# Fitting a minibinder to a HAD family hydrolase

The starting design is an 85-residue minibinder that lays two helices against a mostly helical patch of a HAD family hydrolase from Bacillales.

Target sequence: MTLKLAFEAVKKFHETFEHPVGASPQRLSPGRKAARLAWMQEELNEFEEAATLEDEVDAMIDELYFVLGTLVEMGVEPGPIFDIVQHANMSKVWPDGKVHKNEMGKTIKPPAWEDPFDKIRTEIHRQKNKES

Starting design: GLEEERGRLKRRLALKFKLKRKLIRTYDRIYNIRVLQLNGGTAASGLVVSDQDLEEVADTIIRVINRIIRTQERLAEVEAMIAAQ

This is the structural model for those sequences.
Amino acid sequence: MTLKLAFEAVKKFHETFEHPVGASPQRLSPGRKAARLAWMQEELNEFEEAATLEDEVDAMIDELYFVLGTLVEMGVEPGPIFDIVQHANMSKVWPDGKVHKNEMGKTIKPPAWEDPFDKIRTEIHRQKNKES
Amino acid sequence: GLEEERGRLKRRLALKFKLKRKLIRTYDRIYNIRVLQLNGGTAASGLVVSDQDLEEVADTIIRVINRIIRTQERLAEVEAMIAAQ
Repeated sequence: MTLKLAFEAVKKFHETFEHPVGASPQRLSPGRKAARLAWMQEELNEFEEAATLEDEVDAMIDELYFVLGTLVEMGVEPGPIFDIVQHANMSKVWPDGKVHKNEMGKTIKPPAWEDPFDKIRTEIHRQKNKES
Repeated sequence: GLEEERGRLKRRLALKFKLKRKLIRTYDRIYNIRVLQLNGGTAASGLVVSDQDLEEVADTIIRVINRIIRTQERLAEVEAMIAAQ
């Protein structure tokens, strides 16, 4: 299952149950943002309280489902954006092939590290200008 | 057992009250923006708030309140069972 296919499955769920589906990338309205926040926070609370592997996994899958549903409401396709973020995260490996950390254990970014923000902005604009 | 379930329910309740408080703060913030808009102003953030936004936040708060009540009822049941041991 690719991220694109998971997104499309959740989008089909929204269409079937008449939940909001964004036609193009947009911010959530304050009311929708609050509702999505509450749903996602409740799943995180269930994860925190889970006492078994099965319950922890169920909470994390439900959280993923709500995250994808939030992107469906926003009209944002996650696949291309996830690829940008993944590339940026993996660019934290230094030219010596190692990850470097400071004295507090925090990962230090190499000079060639690519901040994904501009690429994310460009991809969102590309999705906004898509005709179909 | 019952003692563990009581502990889980108390923690769940505390987390739900925290969520309720966050949502109430959100409602108060967007309500003030809505009043400002009705009086001809605009929020510095540029945020536009509709009556539907207010209703959706209120409905979300009510849903959390109902979950709190159900959790309190279950906690009371568990405490009664512990007391009856």

On the binder's first helix, Arg11, Arg12 and Lys16 form salt bridges with target Glu48, Glu49 and Glu42, respectively, while Leu15 and Leu19 pack alongside. The binder's loop residue Leu47 and second-helix residues Asp53 and Glu56 gather around target Ser29 to Arg32.

All structures here are predicted, and the binding outcomes are computed from them rather than measured. Each round is compared with the working design, the best so far. Residues belong to the binder unless marked as the target's.

## Round 1: Arg67His

Arg67, on the second helix, grazes target Glu42. Arg67His is expected to lower affinity and is dropped. The variant cannot be placed reliably, so the cause is unclear.

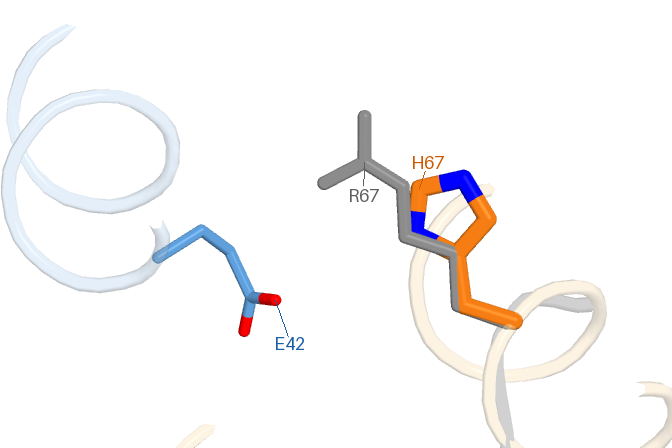
Arg67His laid onto the earlier pose near target Glu42, with the old side chain gray, the new one orange and the target blue. These views use one predicted model apiece and draw its polar contacts as dashes; some don't hold up in repeat predictions, and the text doesn't count them.

## Round 2: Arg8Tyr

Arg8, early in the first helix, just reaches target Glu49. The Arg8Tyr variant is predicted to bind less strongly. Its position is uncertain, leaving no contacts to explain the decline.

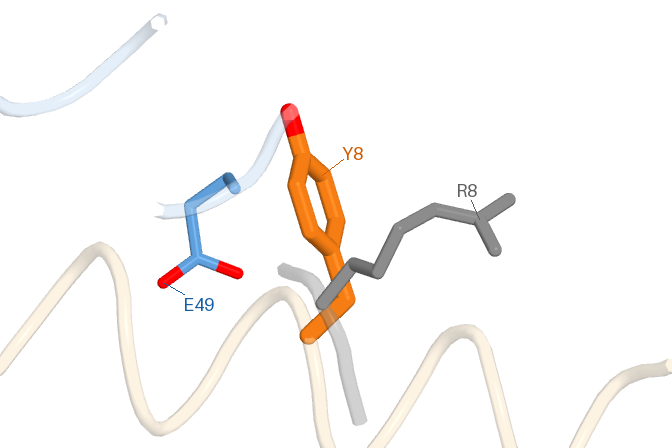
Arg8Tyr beside target Glu49.

## Round 3: Leu19Phe

Leu19 rests against target Ala38, Gln41 and Glu42. With Leu19Phe, modelled binding is looser than in the working design. No dependable arrangement emerges, but the ring may fit poorly against the target helix.

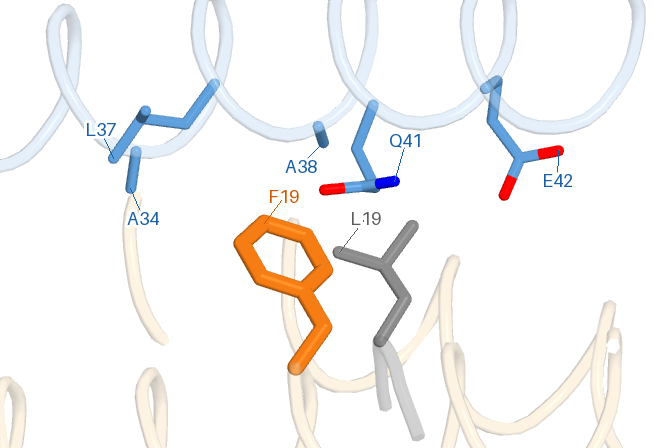
Leu19Phe with target Ala34, Leu37, Ala38, Gln41 and Glu42.

## Round 4: Arg12His + Val57Gln

Arg12 pairs with target Glu49, and second-helix Val57 skims target Pro30, Gly31 and Ala34. The predicted consequence of changing both is weakened binding. The modelled complex is unreliable, and neither substitution can be blamed alone.

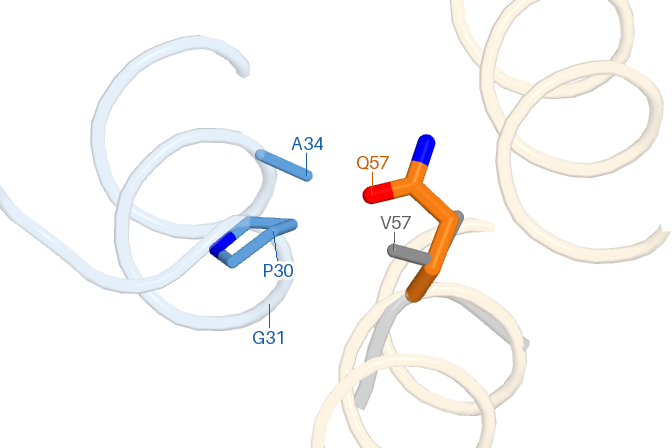
Val57Gln laid onto the earlier pose near target Pro30, Gly31 and Ala34.

## Round 5: Leu19Met

Flexible methionine replaces the leucine lying against target Ala38, Gln41 and Glu42. Leu19Met is expected to lower affinity. Placement is again uncertain, but losses with two hydrophobic replacements suggest that leucine's shape matters.

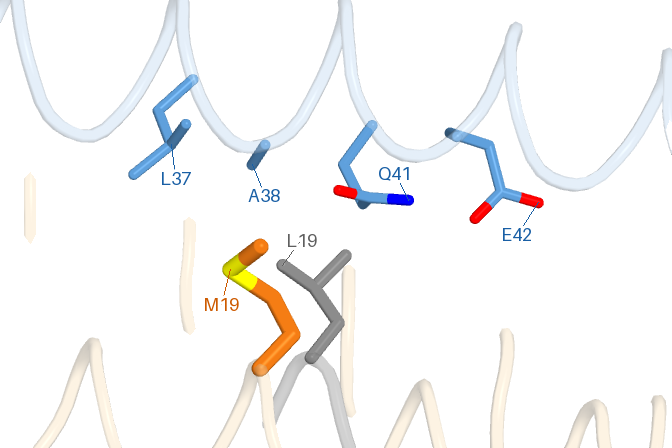
Leu19Met with target Leu37, Ala38, Gln41 and Glu42.

## Round 6: Lys16Arg

Lys16 forms a salt bridge with target Glu42. The Lys16Arg variant is predicted to bind about as strongly, so the working design stands. Arginine keeps the bridge, which may explain the tolerance despite shifts in packing elsewhere.

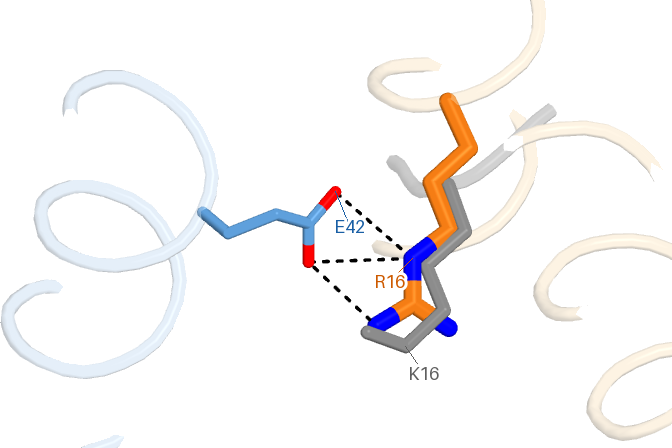
Lys16Arg beside target Glu42.

## Round 7: Ile30Phe

Ile30, on the first helix, only brushes target Pro30. With Ile30Phe, modelled binding is far tighter, and this becomes the working design.

Phe30 settles against the proline, whose ring is often a good partner for an aromatic face. That fit may steady the whole interface: Arg11 gains a salt bridge to target Glu49, Glu56 packs against target Arg32, and Arg63 meets target Trp39.

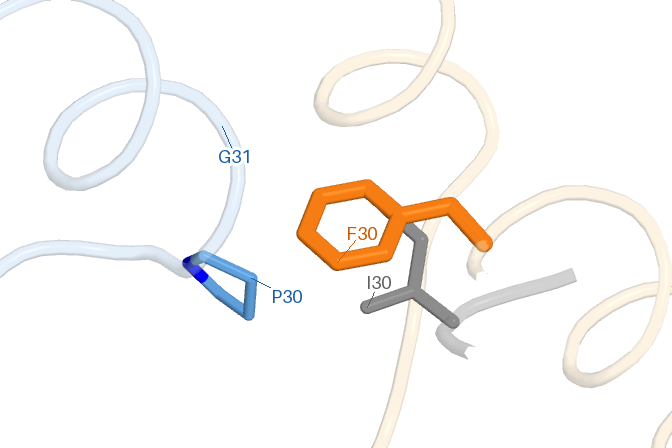
Ile30Phe with target Pro30 and Gly31.

## Round 8: Arg8Tyr

Arg8 still just reaches target Glu49, now in a design carrying Phe30. The predicted consequence of Arg8Tyr is preserved binding, and it is not adopted. Tyr8 lies against that glutamate without evident benefit. The contrast with round 2 suggests that a firmer interface absorbs the change.

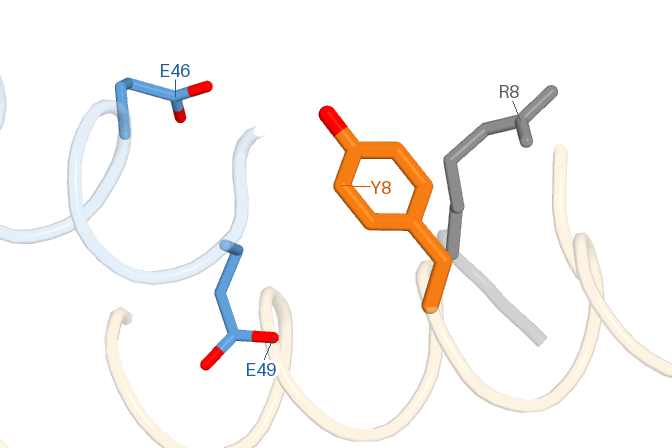
Arg8Tyr with target Glu46 and Glu49.

## Round 9: Lys16His + Lys22Tyr

On the first helix, Lys16 bridges to target Glu42 and Lys22 grazes target Leu37. Together, these substitutions are expected to lower affinity sharply.

Tyr22 packs against target Leu37, but His16 hardly reaches target Glu42, and Arg11 loses its bridge to target Glu49. Histidine is shorter and mostly neutral, so lost charge pairing is a plausible cause, though neither change is tested alone.

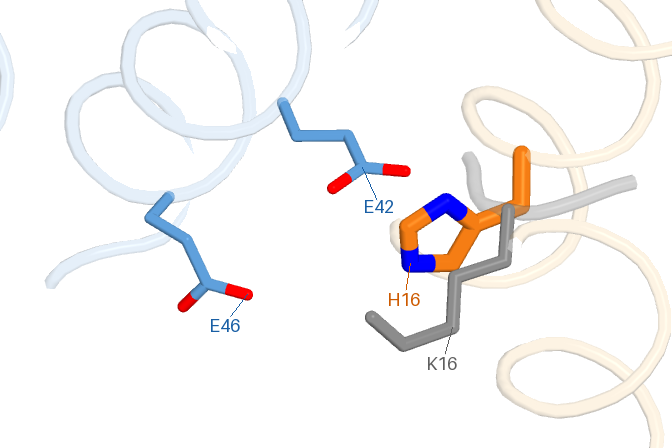
Lys16His with target Glu42 and Glu46.

## Round 10: Arg11Ser + Leu15Arg

Arg11 pairs with target Glu49, while Leu15 lies against target Asn45 and Glu49. The double variant is predicted to bind less strongly.

Arg15 takes over the salt bridge as Ser11 nearly loses contact, and Glu56 loses its hydrogen bond to the backbone of target Arg32. Moving the charge one helical turn apparently does not replace the original arrangement.

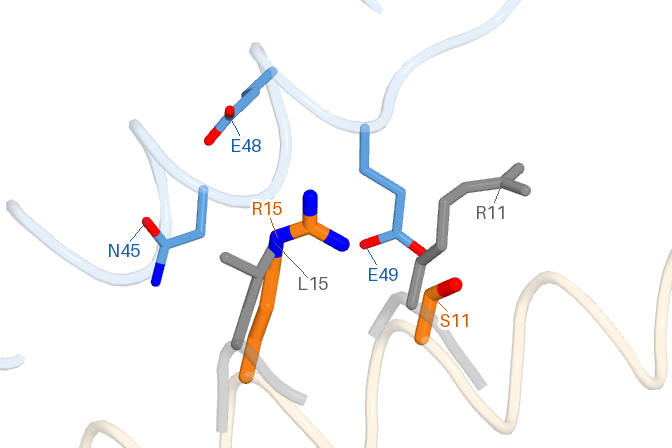
Leu15Arg + Arg11Ser with target Asn45, Glu48 and Glu49.

## Round 11: Arg63Trp

Arg63, on the second helix, leans on target Trp39. With Arg63Trp, modelled binding is much tighter, and the substitution joins Phe30 in the working design.

Trp63 contacts both target Trp39 and Glu42. Its broad, rigid ring probably covers this surface better than a flexible arginine. Even beside an acidic residue, packing can be worth more than positive charge.

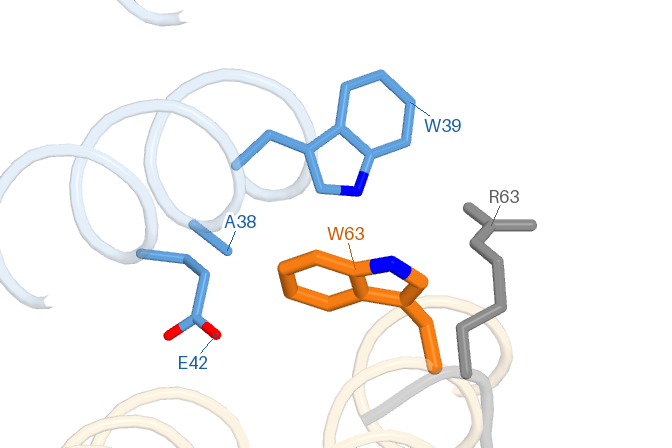
Arg63Trp with target Ala38, Trp39 and Glu42.

## Round 12: Arg12Lys

Arg12 now bridges to target Glu46 and rests on target Glu49. The predicted consequence of Arg12Lys is preserved binding, so arginine stays. Lysine, also long and positive, reproduces both contacts.

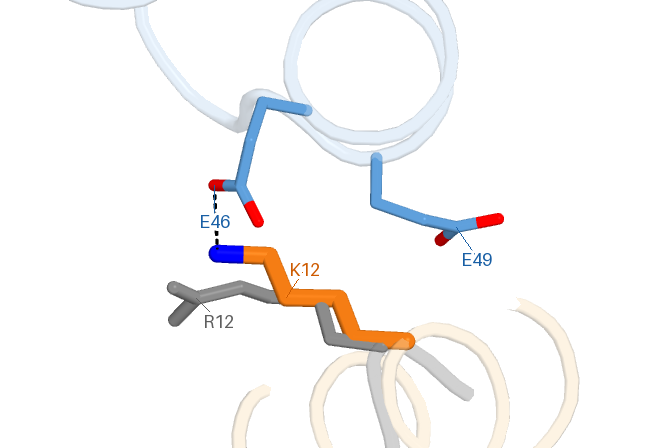
Arg12Lys with target Glu46 and Glu49.

## Round 13: Phe30Ser + Leu47Glu

Phe30 and the loop's Leu47 both press against target Pro30. Replacing them is expected to lower affinity greatly.

Glu47 still meets the proline, but Ser30 has no lasting contact. Glu56 and Thr60 also lose their packing against target Arg32 and Ala35, respectively. Losing the ring probably hurts, consistent with round 7, although placing a charge against proline may contribute.

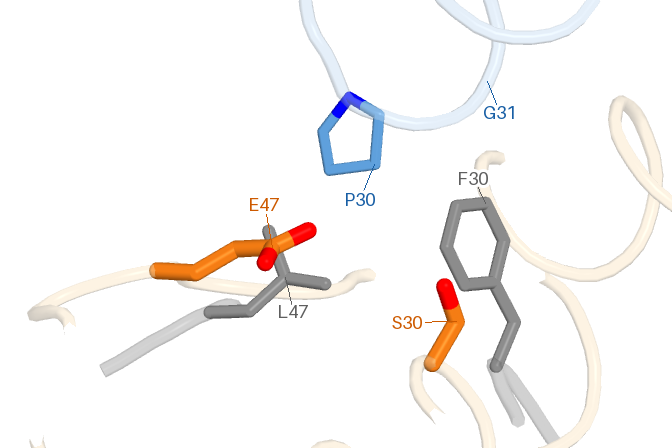
Leu47Glu + Phe30Ser with target Pro30 and Gly31.

## Round 14: Arg67Lys

Arg67 now lies along target Glu42 and forms a salt bridge with it. The Arg67Lys variant is predicted to bind about as strongly and is not kept. Lys67 scarcely reaches the glutamate, suggesting that this bridge is dispensable here.

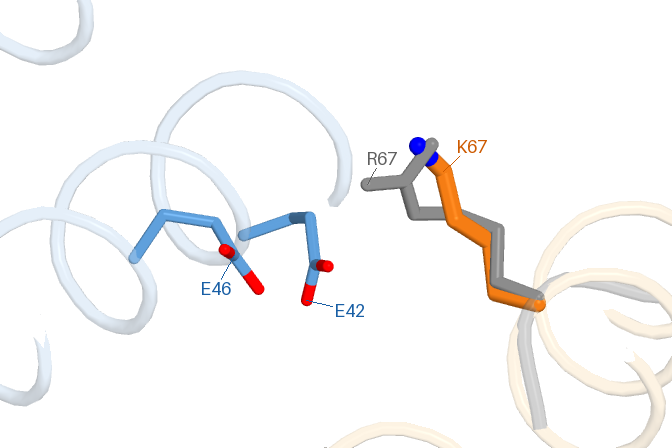
Arg67Lys with target Glu42 and Glu46.

## Round 15: Glu56Tyr + Arg67Asn

Glu56 contacts target Gly31 and Arg32, hydrogen bonding to the latter's backbone, while Arg67 pairs with target Glu42. With both replaced, modelled binding is on par with the working design, which stands.

Tyr56 keeps the packing without the hydrogen bond, and Asn67 only brushes target Glu42. Neither polar link seems essential, though the substitutions could offset each other.

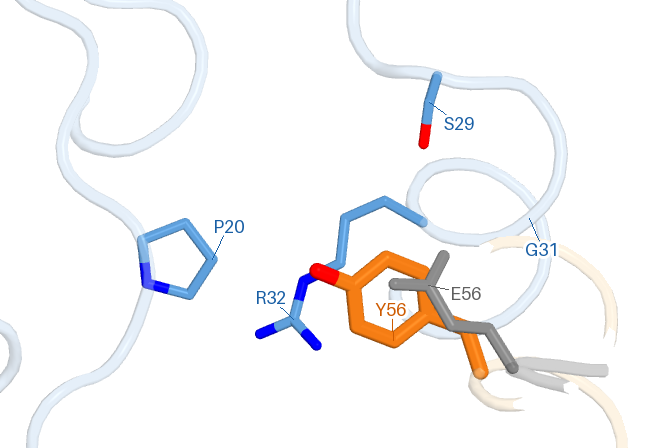
Glu56Tyr with target Pro20, Ser29, Gly31 and Arg32.

## Round 16: Glu56Asp + Val64Ile

Glu56 sits against target Gly31 and Arg32, while Val64, further along the second helix, has no consistent target contact. The predicted consequence of the pair is strengthened binding, and both enter the working design.

The shorter Asp56 keeps only the packing against target Gly31, and Ile64 just reaches target Glu42. These contacts do not explain the gain or show which substitution supplies it.

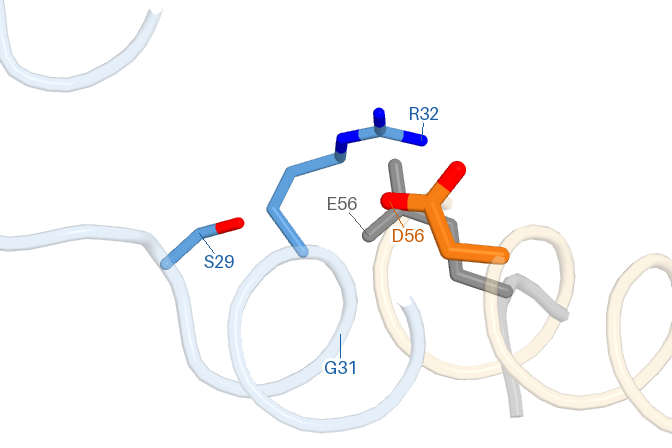
Glu56Asp with target Ser29, Gly31 and Arg32.

## Round 17: Arg67Lys

Arg67 still bridges to target Glu42 in the updated design. Arg67Lys is expected to leave affinity intact, and arginine remains. Lysine again gives up the bridge, supporting the reading of round 14.

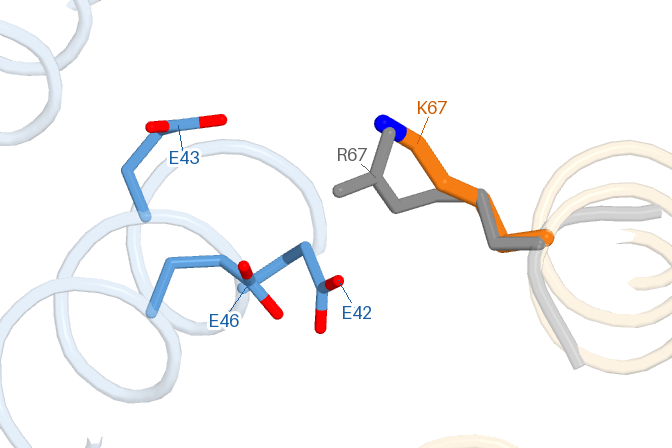
Arg67Lys with target Glu42, Glu43 and Glu46.

## Round 18: Arg12Ser

Arg12 pairs with target Glu46 and lies against target Glu49. The Arg12Ser variant is predicted to bind about as strongly and is not adopted. Serine only grazes both, but Arg67 gains a bridge to target Glu46, which may compensate.

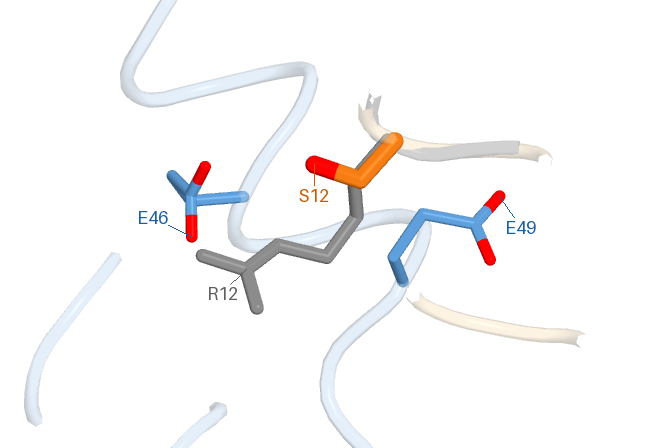
Arg12Ser with target Glu46 and Glu49.

## Round 19: Thr26Met + Ile64Tyr

First-helix Thr26 lightly touches target Ala34, as Ile64 does target Glu42. With both enlarged, modelled binding is far looser, and the pair is dropped.

Met26 and Tyr64 pack against those same partners. However, Lys16 and Arg67 lose packing against target Glu42, and Trp63 loses it against target Ala38. The added bulk may displace useful neighbors, though either substitution could be responsible.

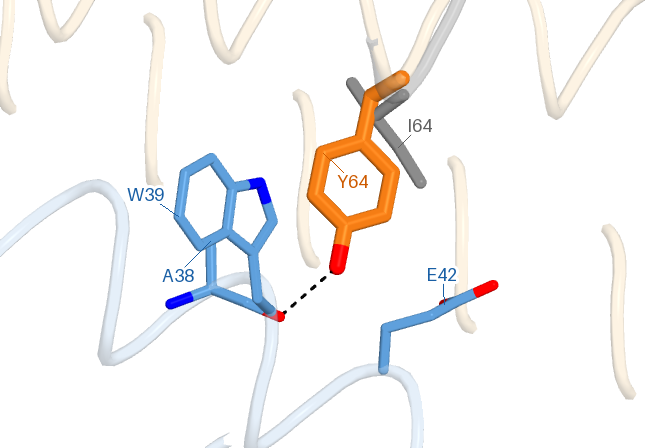
Ile64Tyr with target Ala38, Trp39 and Glu42.

## What this target wants

The best design comes from round 16. It carries Ile30Phe + Glu56Asp + Arg63Trp + Val64Ile, has a confidently modelled interface, and is predicted to bind far more strongly than the start.

Final design: GLEEERGRLKRRLALKFKLKRKLIRTYDRFYNIRVLQLNGGTAASGLVVSDQDLEDVADTIIWIINRIIRTQERLAEVEAMIAAQ

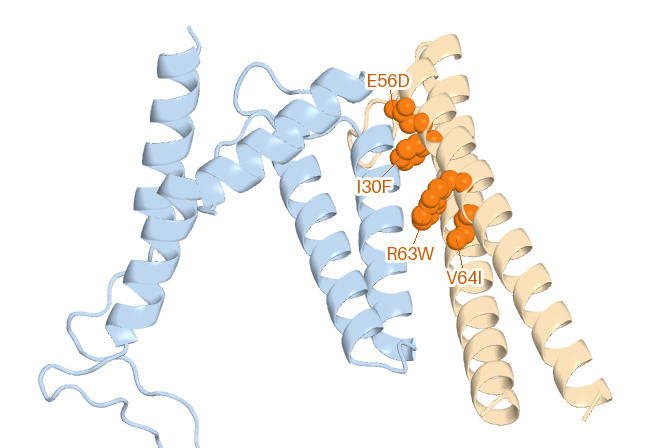
The final complex, with the target pale blue, the binder pale orange and side chains that differ from the start as orange spheres.

Above all, the predictions favor two aromatic anchors: Phe30 against target Pro30, and Trp63 across target Ala38, Trp39 and Glu42. Near the first, Leu47 also covers the proline, and Asp53 hydrogen bonds to target Ser29 and the backbone of target Gly31, though neither is tested alone. Asp56 and Ile64 are favored as a pair.

Along the target's acidic helix, the predictions favor long, positive side chains at binder positions 11 and 16, with leucines at 15 and 19. Positions 12 and 67 are more forgiving once both anchors are present.

They disfavor phenylalanine or methionine at position 19 and, in the starting design, histidine at 67 or tyrosine at 8. Paired substitutions also warn against making positions 30 and 47 polar, removing the lysines at 16 and 22, or adding bulk at 26 and 64. A new contact appears to help little if it unsettles those around it.